Client: The target is a VapC family toxin from a Chloroflexia bacterium, and the binder is a 94-residue minibinder.

Target sequence: MIFLDANLFLRFLVPPESPELQRFAVQARSLWRGIRERTVRATTSEVVLHEVCYVLHSPRQYGYDVPKIVKAVTSLVMLPGLDFPSGDRDIYLRALDLWSQHPKLGFADSVIAARCERAGHELATFDRHFQDLSFLQLWQPASSGTDGT

Starting design: MSRRERIKAFALDYFLFTMSIFTDFSEEELEEVFEDIADSDPEEAREEAQEFAESAGDSSDADVISRFLDFFLALLSPDSEDGDYLLEAFGEAA

The predicted pose of the binder on its target:
Amino acid sequence: MIFLDANLFLRFLVPPESPELQRFAVQARSLWRGIRERTVRATTSEVVLHEVCYVLHSPRQYGYDVPKIVKAVTSLVMLPGLDFPSGDRDIYLRALDLWSQHPKLGFADSVIAARCERAGHELATFDRHFQDLSFLQLWQPASSGTDGT
Amino acid sequence: MSRRERIKAFALDYFLFTMSIFTDFSEEELEEVFEDIADSDPEEAREEAQEFAESAGDSSDADVISRFLDFFLALLSPDSEDGDYLLEAFGEAA
């Protein structure tokens, strides 16, 4: 089983601009074709997927918009040779869908929301972006010095 | 299959995937564009690729599309080292 780092995604999703990057793009294409055809078994993690989404989105890097990133990453995550621990593929697909509906979240916060949805967790956060997600139960801090009798 | 035909088959999958991200063309339309570009002589192929890039995406995407097309044209070149490497990477060298 092969673990993919972020560059295996980026060399596939970003036009190569130098001879070195062109060679990496060819190698990445070969690996991704093997994953699609199930001659290669691979995995990755949400840390890697977060880096991919962040780098593609960042205006200082590649500046792709959210719909393009979601379309591209969803297509790769769905490939049959890319295996995940039980339930994680569904978490990542749900996270990408949440991010497309709520662009302010980003991929990482969308994964947090998806995991809380799946498990029924109450989410403790100070990030107001989560308030738009009606399915979440948000933890409420106890008031200090307030007479709530 | 000849070297060129094998490289063309591998490049088609790359082209369809990448162009589906940046354009609204159907897979059938993209296959036709690819065949026209891949079967043209190098000068005609470059002109067709430029026309496609300018027509297929909005202005913010045209530059990215053009840069992918430059890579595809280089890959399809008769003397491409990257094309030879692609065939070896897929186990086409015996």

How does the design sit?

Consultant: All structures and outcomes here are computed, not measured. The binder's first helix sets Phe17, Ile21 and Phe22 against a largely nonpolar patch. Its fourth meets the target's loop around Pro15, and its fifth lies along the target helix bearing Val26 and Arg33. Each step is compared with the parent, the best design so far.

Client: With tyrosine in place of Arg67, is the predicted binder stronger or weaker than the parent?

Consultant: Much weaker. Arg67, in the fourth helix, touches the target's Pro15 and forms a salt bridge with its Glu17. With tyrosine, no reliable binding arrangement emerges. Losing the charge pair is a plausible cause, though the bulky ring may also fit poorly.

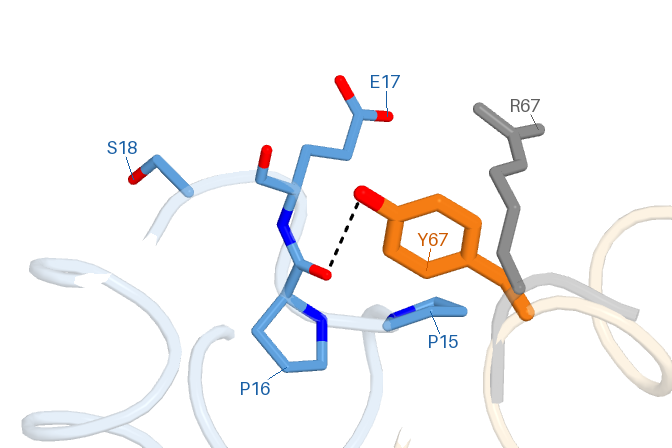
Tyrosine in place of Arg67 near target Pro15 and Glu17, with the old side chain gray, the new one orange and target residues blue. Each close-up shows one of several predicted models, with close polar atoms joined by dashes; only those that persist from model to model count as bonds in the text.

Client: Does leucine in place of Phe68 cost any predicted binding?

Consultant: Yes, binding is lost in part. Phe68 rests on the target's Val14 and Pro15, while leucine reaches only Pro15. The binder's Tyr85 also loses its hydrogen bond to target Gln27. The smaller side chain probably covers too little of the loop.

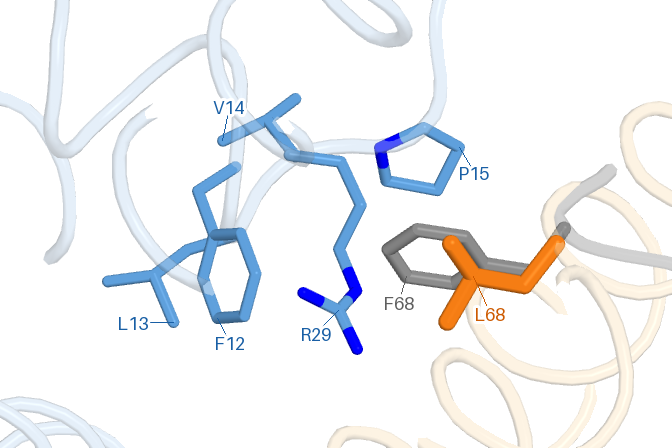
Leucine in place of Phe68, beside target Val14 and Pro15.

Client: If proline in place of Phe68 were the only difference, would predicted binding stay the same?

Consultant: No, it falls sharply, and the complex has no dependable placement. Proline removes the aromatic ring and cannot donate the backbone hydrogen bond a helix needs, so it probably disturbs the fourth helix too.

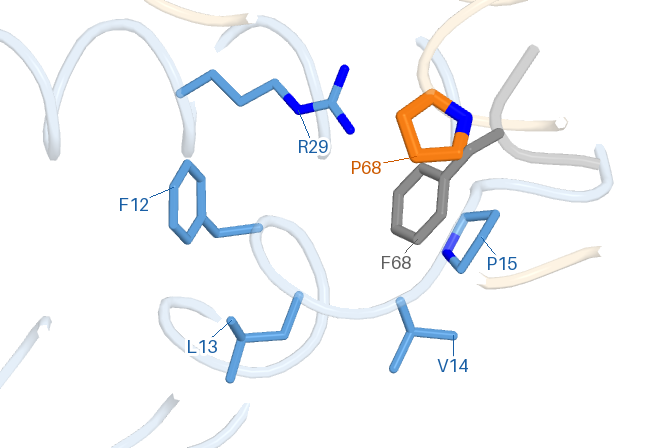
Proline in place of Phe68, with target Val14 and Pro15.

Client: Is leucine in place of Phe71 predicted to improve on the parent?

Consultant: No, it is a setback. Phe71 spans the target's Pro16, Gln22, Ala25 and Val26, bridging loop and helix. Leucine keeps only Pro16 and Gln22, and the binder's Tyr85 and Phe90 lose contacts too. Being nonpolar seems insufficient without the ring's reach.

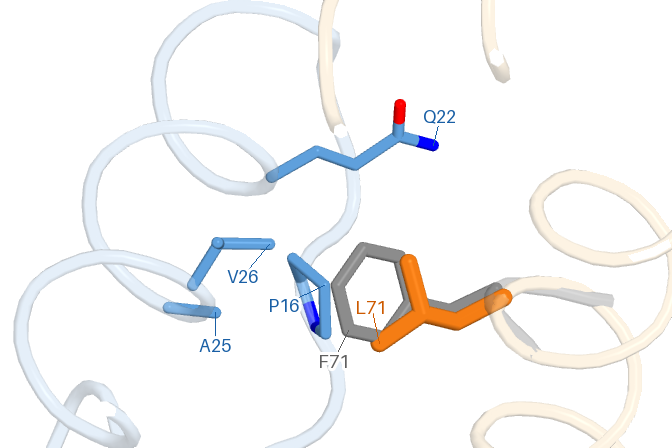
Leucine in place of Phe71, among target Pro16, Gln22, Ala25 and Val26.

Client: Is modelled binding preserved, improved or reduced with aspartate in place of Phe90?

Consultant: Greatly improved. Phe90, in the fifth helix, lies against the target's Ser30 and Arg33. Aspartate instead forms a salt bridge with Arg33, while the binder's Phe10 moves from Arg33 to Val26 and Arg29. An acid likely suits this arginine-rich surface better than a ring. This design becomes the parent.

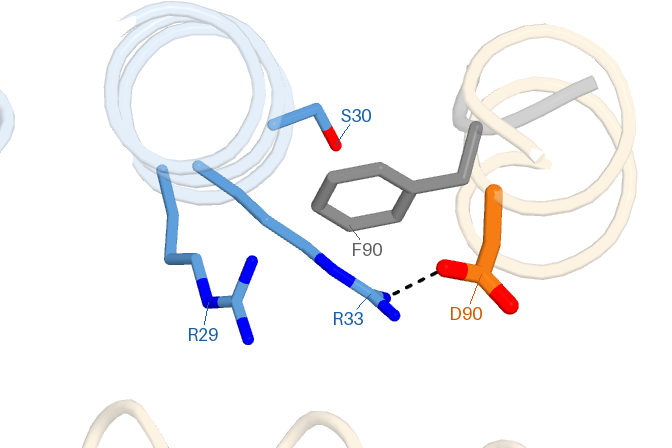
Aspartate in place of Phe90, facing target Arg29, Ser30 and Arg33.

Client: Tryptophan in place of Tyr85 would impair predicted recognition of the target. True?

Consultant: True. Tyr85, also in the fifth helix, lies along the target's Arg23, Val26 and Gln27 and hydrogen-bonds to Gln27. Tryptophan trades Gln27 for contact with Gln22, and the first helix rearranges its contacts, with Phe17 leaving target Leu13. That reshuffling may contribute to the loss.

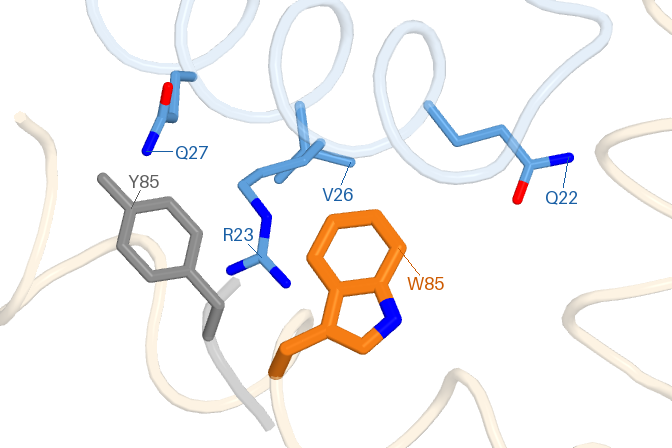
Tryptophan in place of Tyr85, near target Gln22, Arg23, Val26 and Gln27.

Client: On this parent, does proline in place of Phe68 give a stronger or weaker predicted binder?

Consultant: A far weaker one. Phe68 here covers the target's Leu13, Val14 and Pro15, and proline again leaves the binder's position uncertain. Asp90 cannot make up for the lost ring and probable helix distortion.

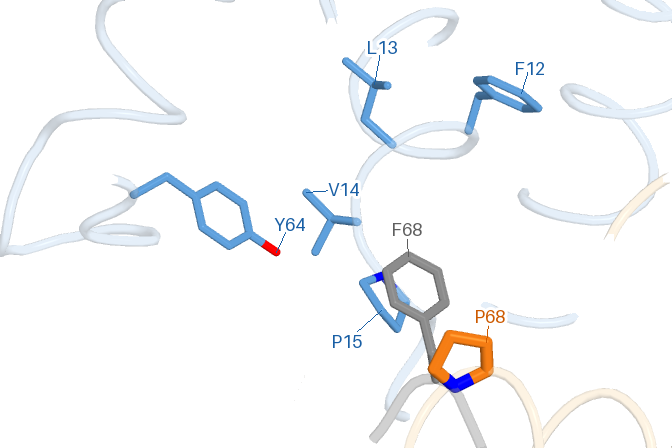
Proline in place of Phe68, beside target Leu13, Val14 and Pro15.

Client: Is there a predicted binding cost to tyrosine in place of Asp13?

Consultant: Yes, binding drops. Asp13, in the first helix, forms salt bridges with the target's Arg29 and Arg36. Tyrosine touches Arg33 and hydrogen-bonds to Arg36 and Glu37, while the binder's Phe10 leaves Val26 and Arg29. Neutral hydrogen bonds apparently cannot replace the charge pairing.

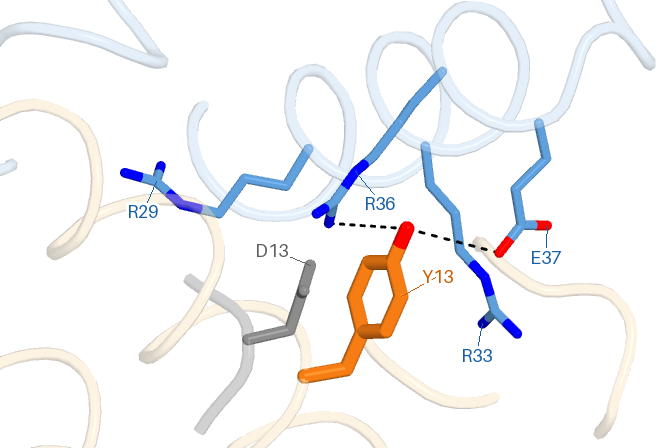
Tyrosine in place of Asp13, with target Arg29, Arg33, Arg36 and Glu37.

Client: With only arginine in place of Leu86, would computed binding remain the same?

Consultant: Yes, about the same. Leu86, in the fifth helix, touches the target's Val26, whereas arginine makes no lasting contact. That touch seems dispensable, perhaps because other binder residues also cover Val26. The parent keeps leucine.

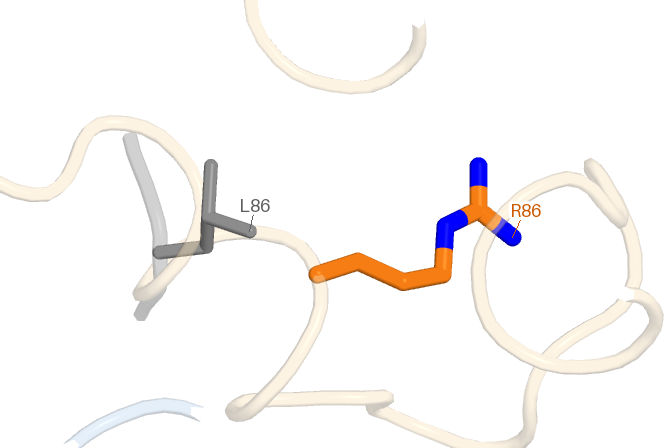
Arginine in place of Leu86, with the old binder overlaid on the new pose and no target residue near enough to draw.

Client: Is asparagine in place of Asp13 a predicted improvement?

Consultant: No, a large step backward. Asparagine is similar in size but uncharged, and it holds neither target arginine. The binder shifts: its Asp24 gains a salt bridge with target Lys71, but its Tyr14, Phe17 and Arg67 lose contacts. Together with the tyrosine result, this suggests the charge anchors the first helix.

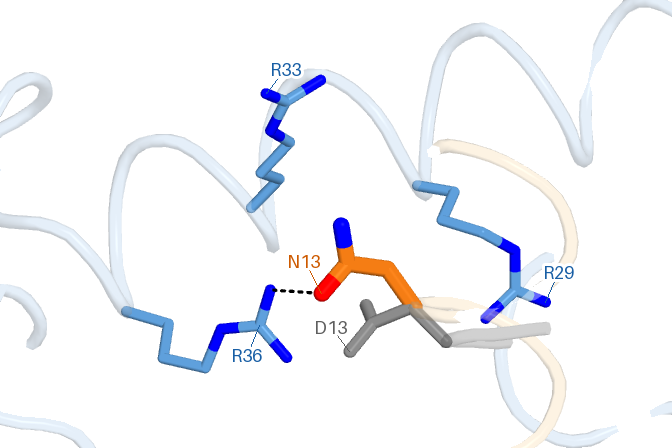
Asparagine in place of Asp13, near target Arg29, Arg33 and Arg36.

Client: Does leucine in place of Ile21 preserve, improve or reduce predicted binding?

Consultant: It preserves it. Ile21, in the first helix, contacts the target's Lys68 and Ala72. Leucine keeps Ala72 and swaps Lys68 for Lys71, while the binder's Phe17 loses target Leu76. Either nonpolar shape seems adequate, and isoleucine stays.

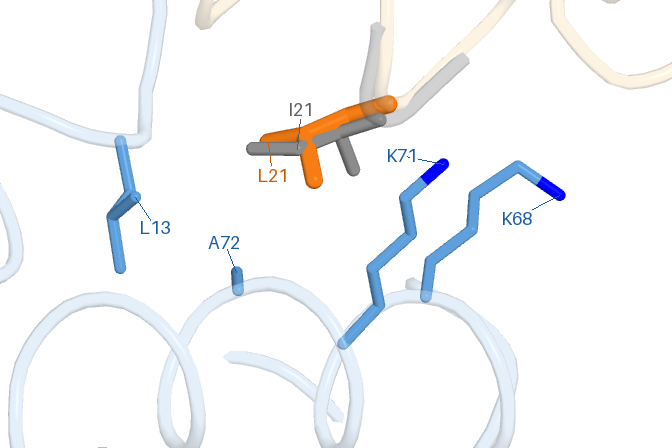
Leucine in place of Ile21, beside target Lys68, Lys71 and Ala72.

Client: Tyrosine in place of Phe17 is expected to impair recognition. True?

Consultant: True, and severely. Phe17 nestles among the target's Phe12, Leu13, Ser75 and Leu76. Tyrosine gains a hydrogen bond to Ser75 but loses Leu13, and the binder's Phe10 and Asp61 lose contacts elsewhere. This mostly nonpolar site probably accommodates the hydroxyl poorly, even with a partner available.

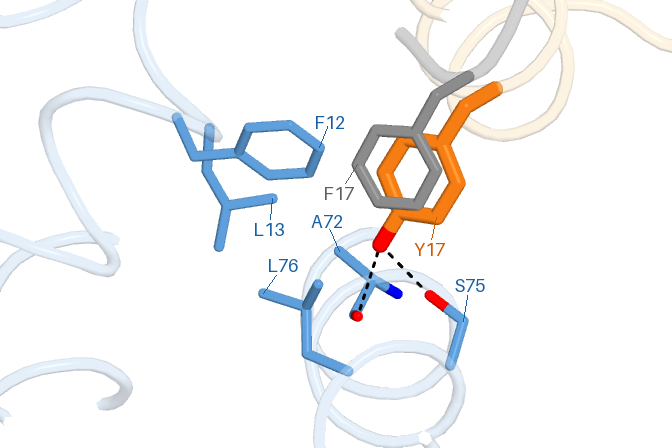
Tyrosine in place of Phe17, among target Phe12, Leu13, Ser75 and Leu76.

Client: Is the design with histidine in place of Ala89 predicted to bind more strongly or more weakly?

Consultant: More strongly. Neither alanine nor histidine at this fifth-helix position touches the target consistently, so the contacts do not explain the gain. The mutation is carried forward into the new parent.

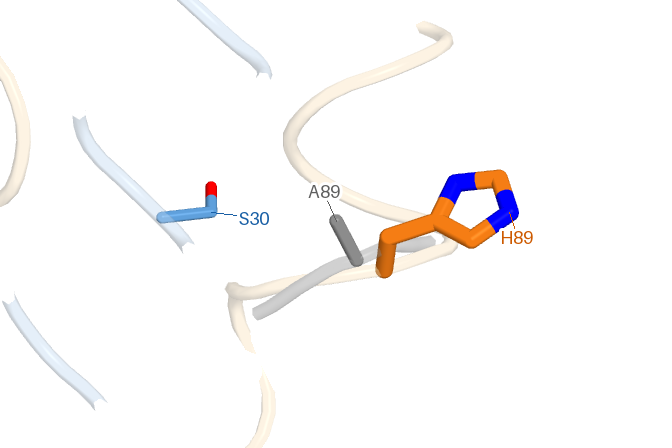
Histidine in place of Ala89, with target Ser30.

Client: Does tryptophan in place of Phe68 cost anything in modelled binding?

Consultant: No cost; binding holds. Tryptophan keeps the target's Leu13, Val14 and Pro15 and adds Phe12 and Pro16. The binder's Asp90 gains a hydrogen bond to target Ser30, while its Phe17 loses Leu76. A larger ring seems to fit without net benefit, so phenylalanine stays.

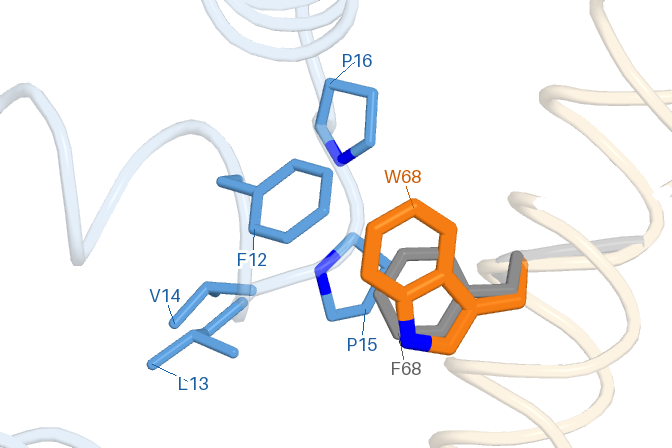
Tryptophan in place of Phe68, along target residues Phe12 to Pro16.

Client: If tryptophan in place of Tyr85 were the only change to this parent, would predicted binding stay the same?

Consultant: Yes, roughly. Tryptophan now keeps the target's Arg23, Val26 and Gln27, though without the hydrogen bond, and the binder's Leu75 reaches Val26. This mutation fared worse before His89, so its effect may depend on context, and the hydrogen bond does not look essential. Tyrosine stays.

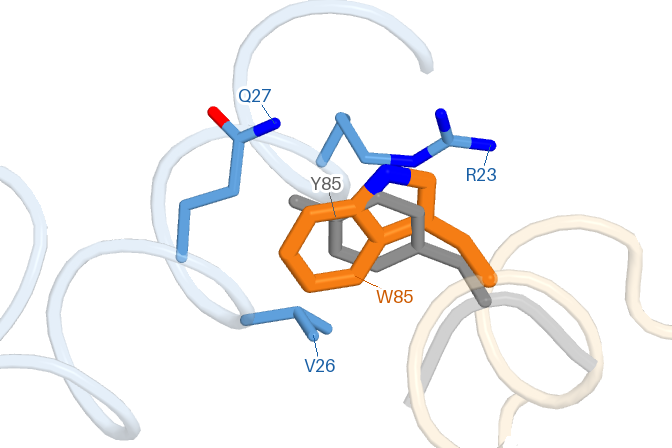
Tryptophan in place of Tyr85, against target Arg23, Val26 and Gln27.

Client: Is asparagine in place of Phe71 expected to improve on the parent?

Consultant: No, it does worse. Asparagine retains only the target's Pro16, giving up Gln22, Ala25 and Val26, and the binder's Asp13 loses its salt bridge to Arg29. Like leucine, it appears too short to span the site.

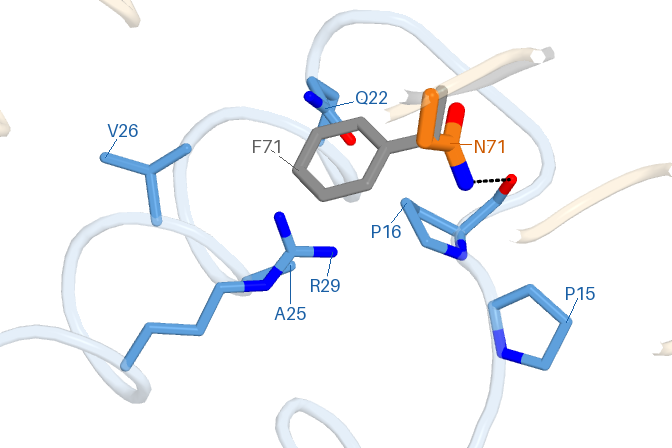
Asparagine in place of Phe71, near target Pro16, Gln22, Ala25 and Val26.

Client: Which design is best overall?

Consultant: The one with aspartate in place of Phe90 and histidine in place of Ala89. It is predicted to bind far better than the start, with a confidently modelled interface.

Final design: MSRRERIKAFALDYFLFTMSIFTDFSEEELEEVFEDIADSDPEEAREEAQEFAESAGDSSDADVISRFLDFFLALLSPDSEDGDYLLEHDGEAA

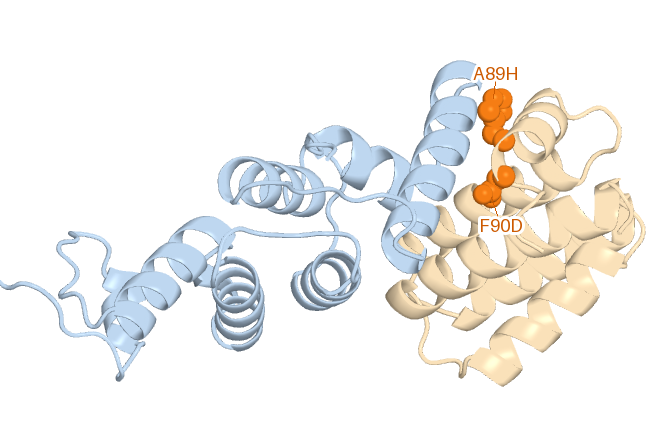
The whole final complex, with the target pale blue, the binder pale orange and side chains that differ from the start as orange spheres.

Client: What does this target want from a binder?

Consultant: The predictions favor acids facing its arginines: the binder's Asp13 pairs with Arg29 and Arg36, and its Asp90 with Arg29 and Arg33. They favor arginine at binder position 67, opposite target Glu17. Aromatic rings carry the nonpolar contacts, with phenylalanine at 17 and 71, and phenylalanine or tryptophan at 68. Tyrosine is the safer choice at 85, histidine helps at 89 for unclear reasons, and 21 and 86 tolerate the substitutions tried.

The predictions argue against removing the charge at 13, putting tyrosine at 17 or 67, shrinking the rings at 68 or 71, and above all at 68, introducing proline into the helix.